Mutational analysis of a minibinder against an asterid mitochondrial glycoprotein

The target was a mitochondrial glycoprotein from asterid plants, possibly a single domain of it. Its binding site lay across several strands and their neighbouring loops, and was addressed by an 87-residue helical minibinder.

Target sequence: MRKEAFEGNILRLLRNETQYELDHSPPSRPIPEFHLFTVDERPGEQWIRLKKKFGETEEIKVDVTMFDVSIPKKKPGGVVTEDDVQLRVTMIVNICKGEGVDVLEFVCSAWPDTIEIRKVYARGQKQITSPPYMGPEFKELDDKLQDSLYDYLEIRGINDDLAAFLHSYMKNKDKTEFIRWMGTVKSFVEKKQ

Starting binder sequence: MSEEEKKLYFMKRLFSPAASFLRRLAEDYGIVDDDFYILDVDKFDSAEDFYDALDDLLDNLEEQGIYSSFLDVMRDDLKEIKKRIAE

Predicted structure:
């Protein structure tokens, strides 16, 4: 009796919330490609994978997390507001040659309108006893080398346009996953067995 | 909310999507063990304990031969967050 009334309220609230989202901010269909990258998205997962070829010998894989850290901006002038929070998307870029044996790996932070290289790791075919040399601090590299590595990514399509695309994509995926979650909860509550 | 509870909440929020990706990374190497790289959020009473457990998870992946600059960046982010929280 009280249990059935409680469950009826849950179902009504879920229906109302789902309808509100669909009426006011409906998600778009997932975009399957962007500038030669194909997009592999799995419902329920908090990441996606982009792939493309570059030239005759390179295969590029970009693994992208949903928004992970809302890191506040540093305090310019000493005052921090609630609106100082900035969303980040993490990209793990693997550029493979030699049938996947030679790999150059970048970890990047995609901000709304720019990409920041955090780390560069090069690995080859030879088994490495633990731990391998993981590379120097990126920001301590010679400035021209840093610029060249940014250019290296740029001509492969890993650039500010991709960052903007990924932010838009992940906003939509967050909405889609929320609606899917509501549907899952609703189905569980309705199920009599 | 206590200062320690705020630190713990922030740490968990930071690494939830990354933890999901660590599972994918392990699967790419043919390793599937949910206990190794998905942290039980109810297990920890402090941000320091959570930090240590996540660091141990990263070490565990490396012991199994998984080397990725993503693990390095996660350690760097952990260090920076710990520093900012500690003042």
């Amino acid at each position: 009796m009280r249990k059935e009334a409680f469950e009826g309220n849950i179902l009504r609230l879920l229906r109302n919330e789902t309808q509100y989202e669909l009426d006011h901010s409906p998600p778009s269909r997932p975009i399957p490609e962007f500038h030669l990258f194909t997009v592999d998205e799995r419902p329920g997962e908090q990441w996606i994978r982009l792939k493309k070829k570059f030239g005759e010998t390179e295969e590029i894989k970009v693994d992208v997390t949903m928004f992970d850290v809302s890191i506040p901006k540093k305090k310019p002038g000493g005052v921090v507001t609630e609106d100082d929070v900035q969303l980040r998307v993490t990209m793990i870029v693997n550029i493979c040659k030699g049938e996947g044996v030679d790999v150059l790996e970048f970890v990047c932070s995609a901000w709304p309108d720019t990409i920041e290289i955090r780390k560069v790791y090069a690995r080859g075919q030879k088994q490495i006893t633990s731990p391998p040399y993981m590379g120097p601090e990126f920001k301590e590299l010679d400035d021209k080398l840093q610029d060249s590595l940014y250019d290296y990514l740029e001509i492969r399509g890993i650039n500010d346009d991709l960052a903007a695309f990924l932010h838009s994509y992940m906003k939509n995926k967050d909405k889609t996953e929320f609606i899917r979650w509501m549907g899952t909860v609703k189905s569980f509550v309705e199920k009599k067995q | 909310m206590s200062e320690e509870e705020k630190k713990l909440y922030f740490m968990k929020r930071l690494f939830s999507p990354a933890a999901s990706f660590l599972r994918r990374l392990a699967e790419d190497y043919g390793i599937v063990d949910d206990d190794f790289y998905i942290l039980d959020v109810d297990k920890f009473d402090s941000a320091e304990d959570f930090y240590d457990a996540l660091d141990d998870l990263l070490d565990n992946l490396e012991e199994q031969g998984i080397y990725s600059s993503f693990l390095d960046v996660m350690r760097d982010d952990l260090k920076e967050i710990k520093k900012r929280i500690a003042e």

The site mixed nonpolar residues (W47, V69, I92, V107) with acidic (D63, E105) and basic ones (R42, R49, R88, R118). The binder met it through helix 1, helix 3 and the loop leading into helix 3. All structures and changes in binding were computed, and none was checked by experiment. Each design was made from the current lead, initially the starting binder, and compared with it. Mutations always refer to binder residues.

(1) The P17→N + S68→K design was predicted to bind much worse. Binder P17 had grazed target Q46, T65, M66 and F67, while binder S68 had hydrogen-bonded to target E105. The variant could not be placed reliably on the target, so neither mutation could be singled out, and both were discarded.

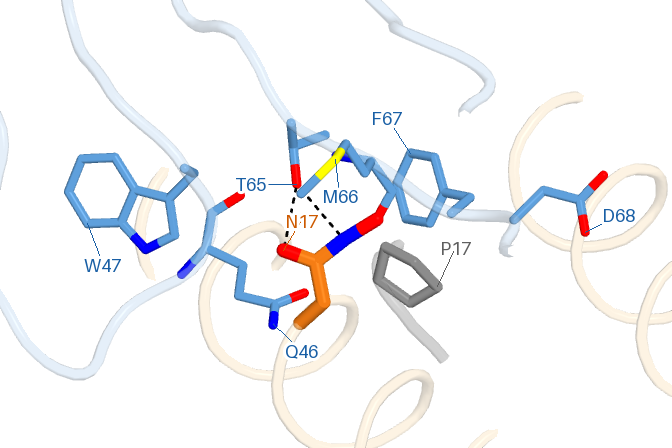
P17→N near target Q46, T65, M66 and F67, with the old side chain in gray, the new one in orange and target residues in blue. Dashes in these pictures mark polar contacts in a single prediction; the text goes by what most predictions agree on, which may be fewer bonds.

(2) The modelled complex suggested that D28→F + V73→G greatly loosened binding. Binder D28 had formed a salt bridge with target R49, and V73 in helix 3 had rested against target V107 and R118. No dependable arrangement emerged, perhaps because phenylalanine cannot pair charges and glycine offers no side chain to pack. The lead was retained.

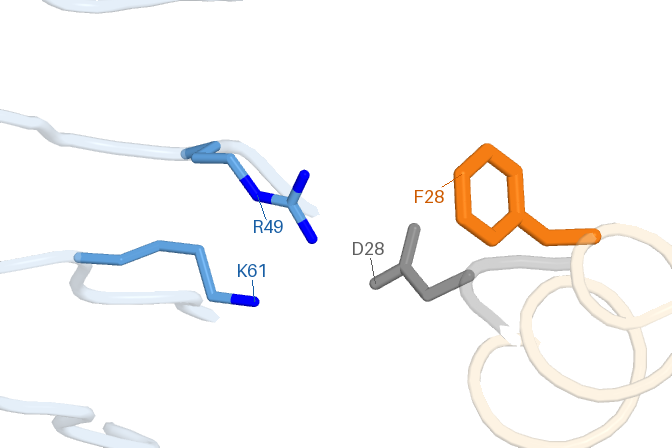
D28→F beside target R49 and K61, with the variant superimposed on the earlier design's pose.

(3) With R13→N + V73→N, the predicted complex seemed far more loosely bound. Binder R13 had only brushed target D68, whereas V73 had sat against target V107 and R118. The binding geometry became uncertain and the pair was dropped. Both replacements of V73 had removed nonpolar surface, a plausible cause, although neither was made alone.

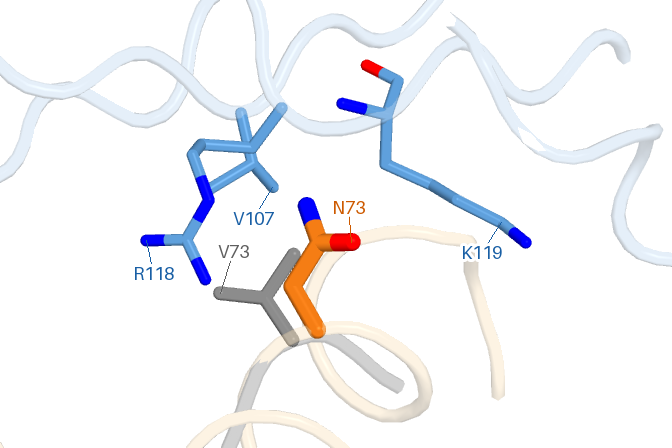
V73→N near target V107, R118 and K119, with the variant superimposed on the earlier design's pose.

(4) Taken as a pair, F21→N + S69→K appeared strongly to disfavor binding in the model. Binder F21 had lain against target D63 and I92, and S69, at the start of helix 3, had hydrogen-bonded to target E105 and touched K119. Losing the ring or bringing two lysines together might explain why no credible complex formed. Neither mutation was kept.

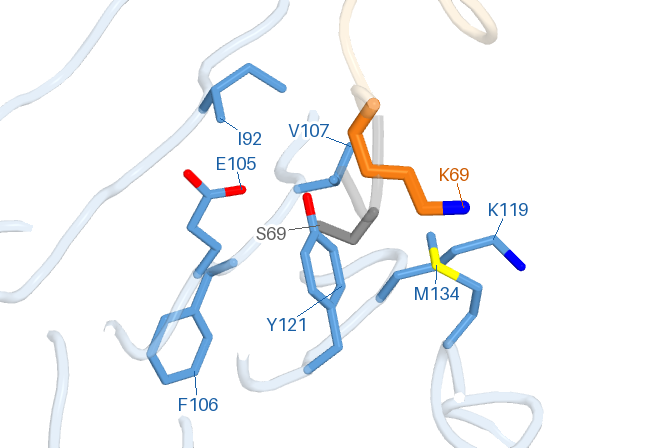
S69→K among target E105, V107, K119 and Y121.

(5) The L14→A + S68→D variant probably bound far less strongly, according to the prediction. Binder L14 had contacted target V69, and alanine shortened that reach. Aspartate at 68 would have faced target E105, the serine's former partner, and may have been repelled. The variant's placement was unresolved, and the starting binder remained the lead.

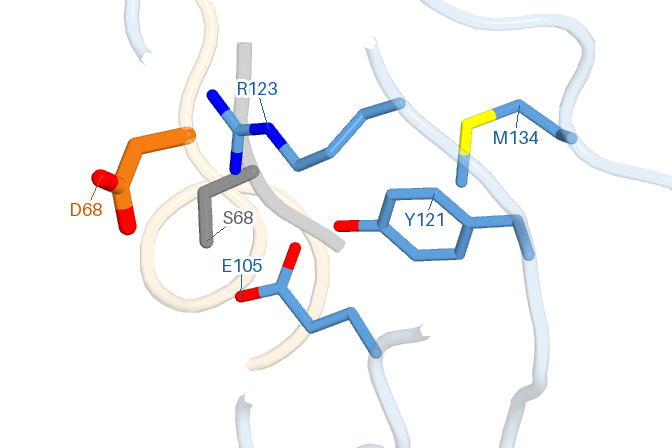
S68→D near target E105, Y121 and R123.

(6) The R24→Q design was predicted to bind much better. Binder R24, in helix 1, had packed against target W47 but held its positive charge close to target R42 and R49. Glutamine kept the W47 contact and hydrogen-bonded to R42, so relief of repulsion was the likely benefit. Binder F10, P17 and S20 also gained packing against target V80, M66 and Q46, respectively. This design became the current lead.

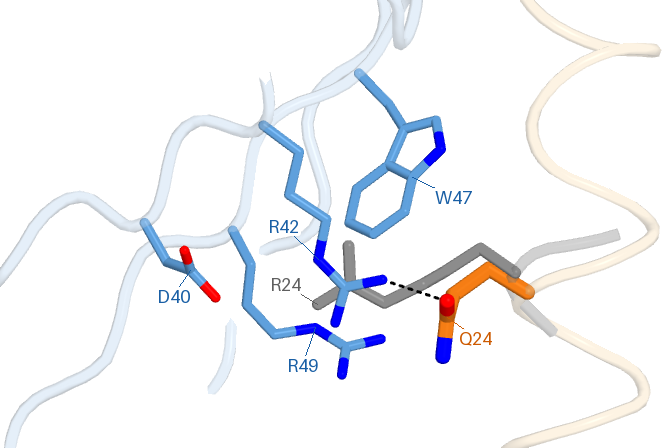
R24→Q among target R42, W47 and R49.

(7) Modelling suggested that Y29→V loosened binding sharply. Binder Y29, in helix 1, had hydrogen-bonded to target R123, which the short, nonpolar valine side chain could not do. No trustworthy complex was obtained, and valine's weaker preference for helices may also have contributed. Tyrosine was retained.

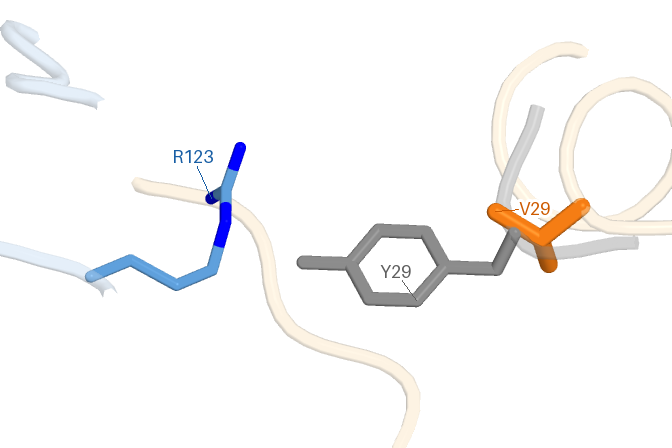
Y29→V near target R123, with the variant superimposed on the earlier design's pose.

(8) With F21→K + D77→S, the computed complex seemed much less tightly bound. Binder F21 had fitted against target W47, D63 and I92, while D77 in helix 3 had touched target I71 and formed salt bridges with R88 and R118. The variant found no well-defined position and was set aside. Lysine probably suited the partly nonpolar patch poorly, but its effect was not separated from that of serine.

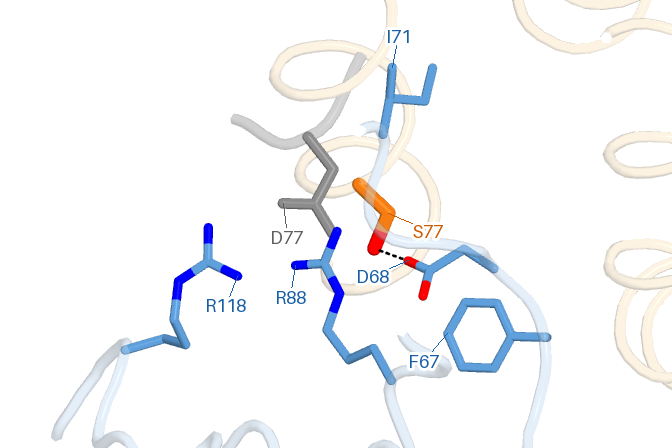
D77→S near target I71, R88 and R118.

(9) Taken together, F21→Y + K82→L appeared to favor binding in the prediction. Binder Y21 preserved the ring's contacts with target W47, D63 and I92, reached T65 and added a hydrogen bond to D63. Binder position 82, in helix 3, made no persistent target contact with either side chain. Elsewhere, binder S20 gained hydrogen bonds to target E45 and Q46, while S68 and the S69 backbone lost theirs to E105. Tyrosine offered the more visible explanation, though it was not isolated, and both mutations entered the lead.

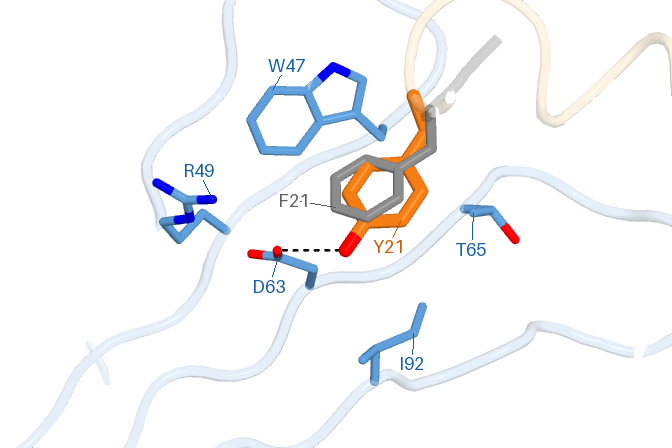
F21→Y against target W47, D63, T65 and I92.

(10) The P17→L + F70→L variant was expected to bind far less strongly. At binder position 17, contacts moved from target F67 and D68 to Q46 and T65. In helix 3, L70 still reached target T65 and I92 but lost the ring's contact with T90. The binder shifted, separating its Y9 from target E82 and its F10 from target V80. Either change in shape could have caused this, and neither was adopted.

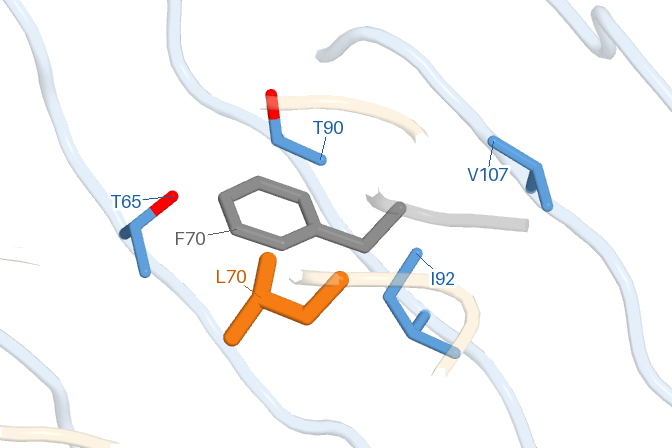
F70→L near target T65, T90, I92 and V107.

(11) The Y21→F + Y67→L design was predicted to bind much worse. It removed the hydroxyl that bonded to target D63 and the loop ring that had lain on target K119, Y121 and M134, and its orientation became unreliable. Earlier leads had tolerated F21, which cast suspicion on L67 without proving it responsible. Both tyrosines stayed.

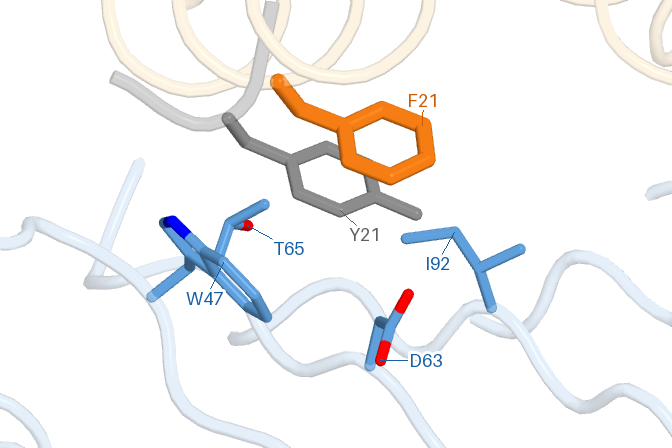
Y21→F near target W47, D63, T65 and I92, with the variant superimposed on the earlier design's pose.

(12) The modelled complex indicated that P17→Y greatly loosened binding. Proline had contacted target F67 and D68, whereas tyrosine contacted M66 and F67. Binder S20 lost its hydrogen bond to the target Q46 backbone, and binder Y21 lost contact with target T65. The large ring may have disturbed the seating of helix 1, and proline was kept.

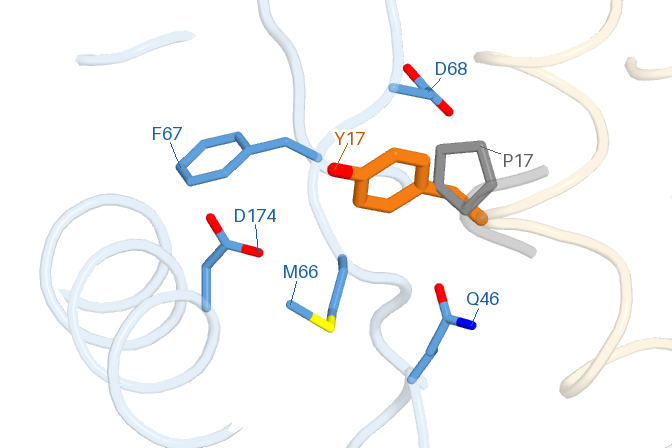
P17→Y near target Q46, M66, F67 and D68.

(13) With L14→N + D77→M, the predicted complex seemed more tightly bound. Binder N14 kept leucine's contact with target D68, packed against V69 and hydrogen-bonded to its backbone. Binder M77 gave up the salt bridges to target R88 and R118 and instead lay along R88, whose side chain is partly nonpolar. Binder S16 and Y67 gained hydrogen bonds to target Q46 and S130, respectively. The salt bridges thus seemed dispensable in this combination, which became the current lead, although credit could not be divided between the mutations.

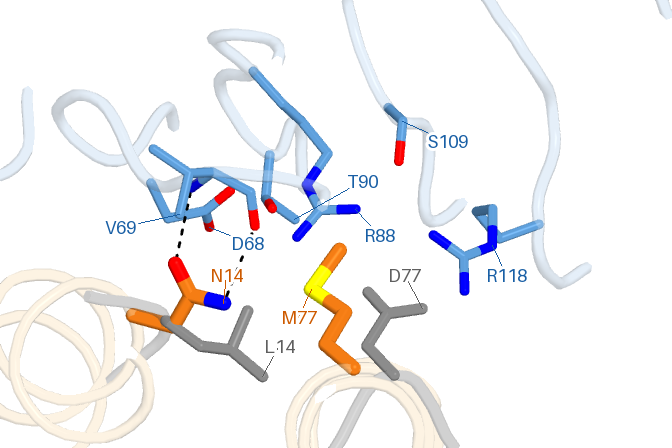
L14→N + D77→M with target D68, V69, R88 and R118.

(14) In combination, N14→F + Y21→A appeared heavily to disfavor binding in the model. Phenylalanine could not reproduce binder N14's hydrogen bond to the target V69 backbone, and alanine removed the ring lying on target W47, D63 and I92. No convincing complex remained, and the lead was unchanged.

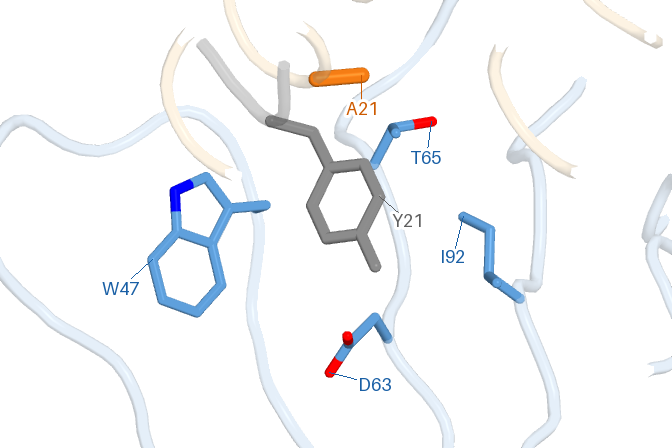
Y21→A near target W47, D63, T65 and I92, with the variant superimposed on the earlier design's pose.

(15) The N14→L + Y21→A variant probably bound far less strongly, as computed. It gave up the same hydrogen bond to target V69 and the same ring, again without a settled position, and was discarded. Because earlier leads had accommodated L14, the shared Y21→A mutation was the likelier cause, though it was never examined alone.

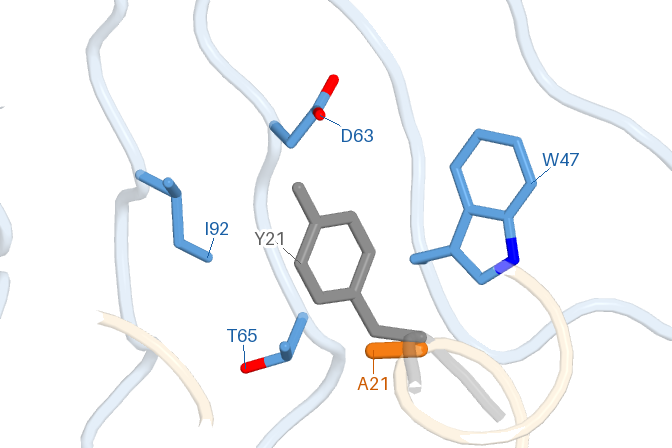
Y21→A beside target W47, D63 and I92, with the variant overlaid on the earlier design's pose.

(16) The P17→G design was predicted to bind worse. Binder P17 had packed against target M66, whereas glycine only skimmed Q46. Binder Y9 and R13 lost their polar links to target E82, although binder D76 gained a salt bridge with target K119. Since larger and smaller replacements had both fared worse, proline's compact, rigid shape seemed to matter, and it was retained.

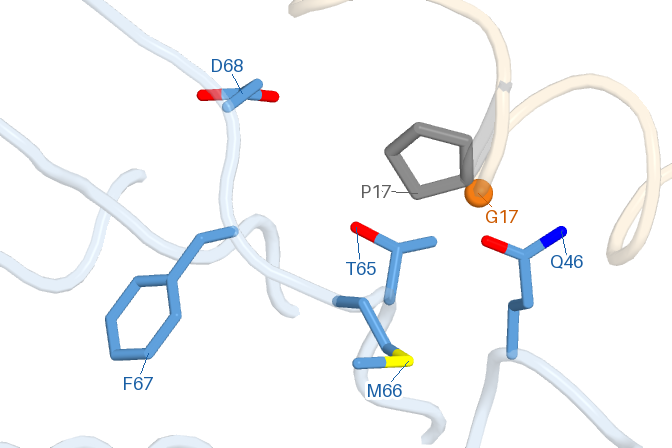
P17→G near target Q46, T65, M66 and F67.

(17) The model suggested that Y67→F + R84→L loosened binding. Binder F67 kept the packing against target Y121, P131, P132 and M134 but lost the hydrogen bond to S130. In helix 3, R84 had contacted target I71, P72 and K73 and bonded to the I71 backbone, whereas leucine touched only P72. Binder Y9 and R13 also lost their polar links to target E82. Either mutation could have been responsible, and neither was carried forward.

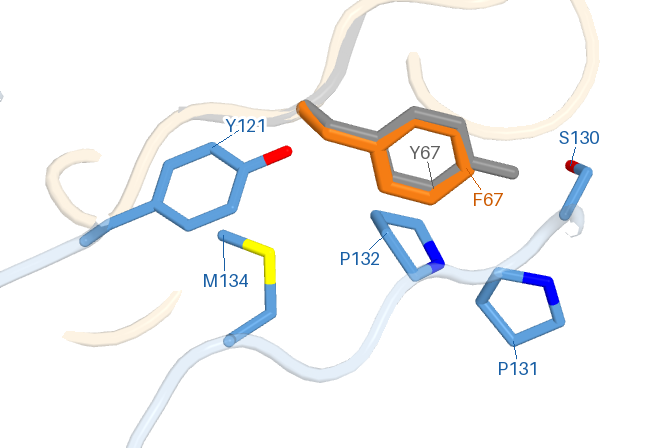
Y67→F among target Y121, S130, P131, P132 and M134.

The best design overall was therefore design 13, carrying L14→N + F21→Y + R24→Q + D77→M + K82→L. It was predicted to bind far better than the starting binder, and its interface was modelled with confidence.

Final binder sequence: MSEEEKKLYFMKRNFSPAASYLRQLAEDYGIVDDDFYILDVDKFDSAEDFYDALDDLLDNLEEQGIYSSFLDVMRDMLKEILKRIAE

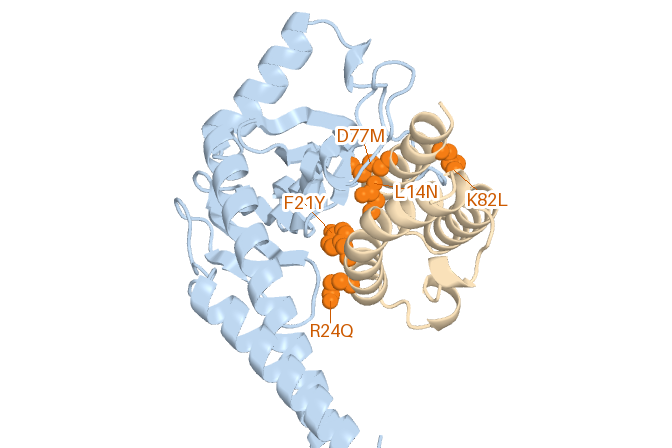
The final complex, with the target in pale blue, the binder in pale orange and side chains differing from the start as orange spheres.

On helix 1, the predictions favored neutral glutamine over arginine at binder position 24, near target R42 and R49, and single mutations supported keeping P17 and Y29. Evidence from paired mutations favored an aromatic ring at 21, preferably tyrosine to reach target D63, and asparagine at 14 for the V69 backbone. Binder Y9 and R13 engaged target E82, and D28 paired with target R49. In the loop and helix 3, the favored design held tyrosine at 67, small polar residues at 68 and 69 facing target E105, nonpolar F70 and V73 over the strands, methionine at 77 along target R88, and arginine at 84 reaching the target I71 backbone. The predictions argued against positive charge at 24, bulk or glycine at 17 and valine at 29 and, less directly, against removing the rings at 21, 67 and 70, charging 68 or 69, or stripping nonpolar surface from 73.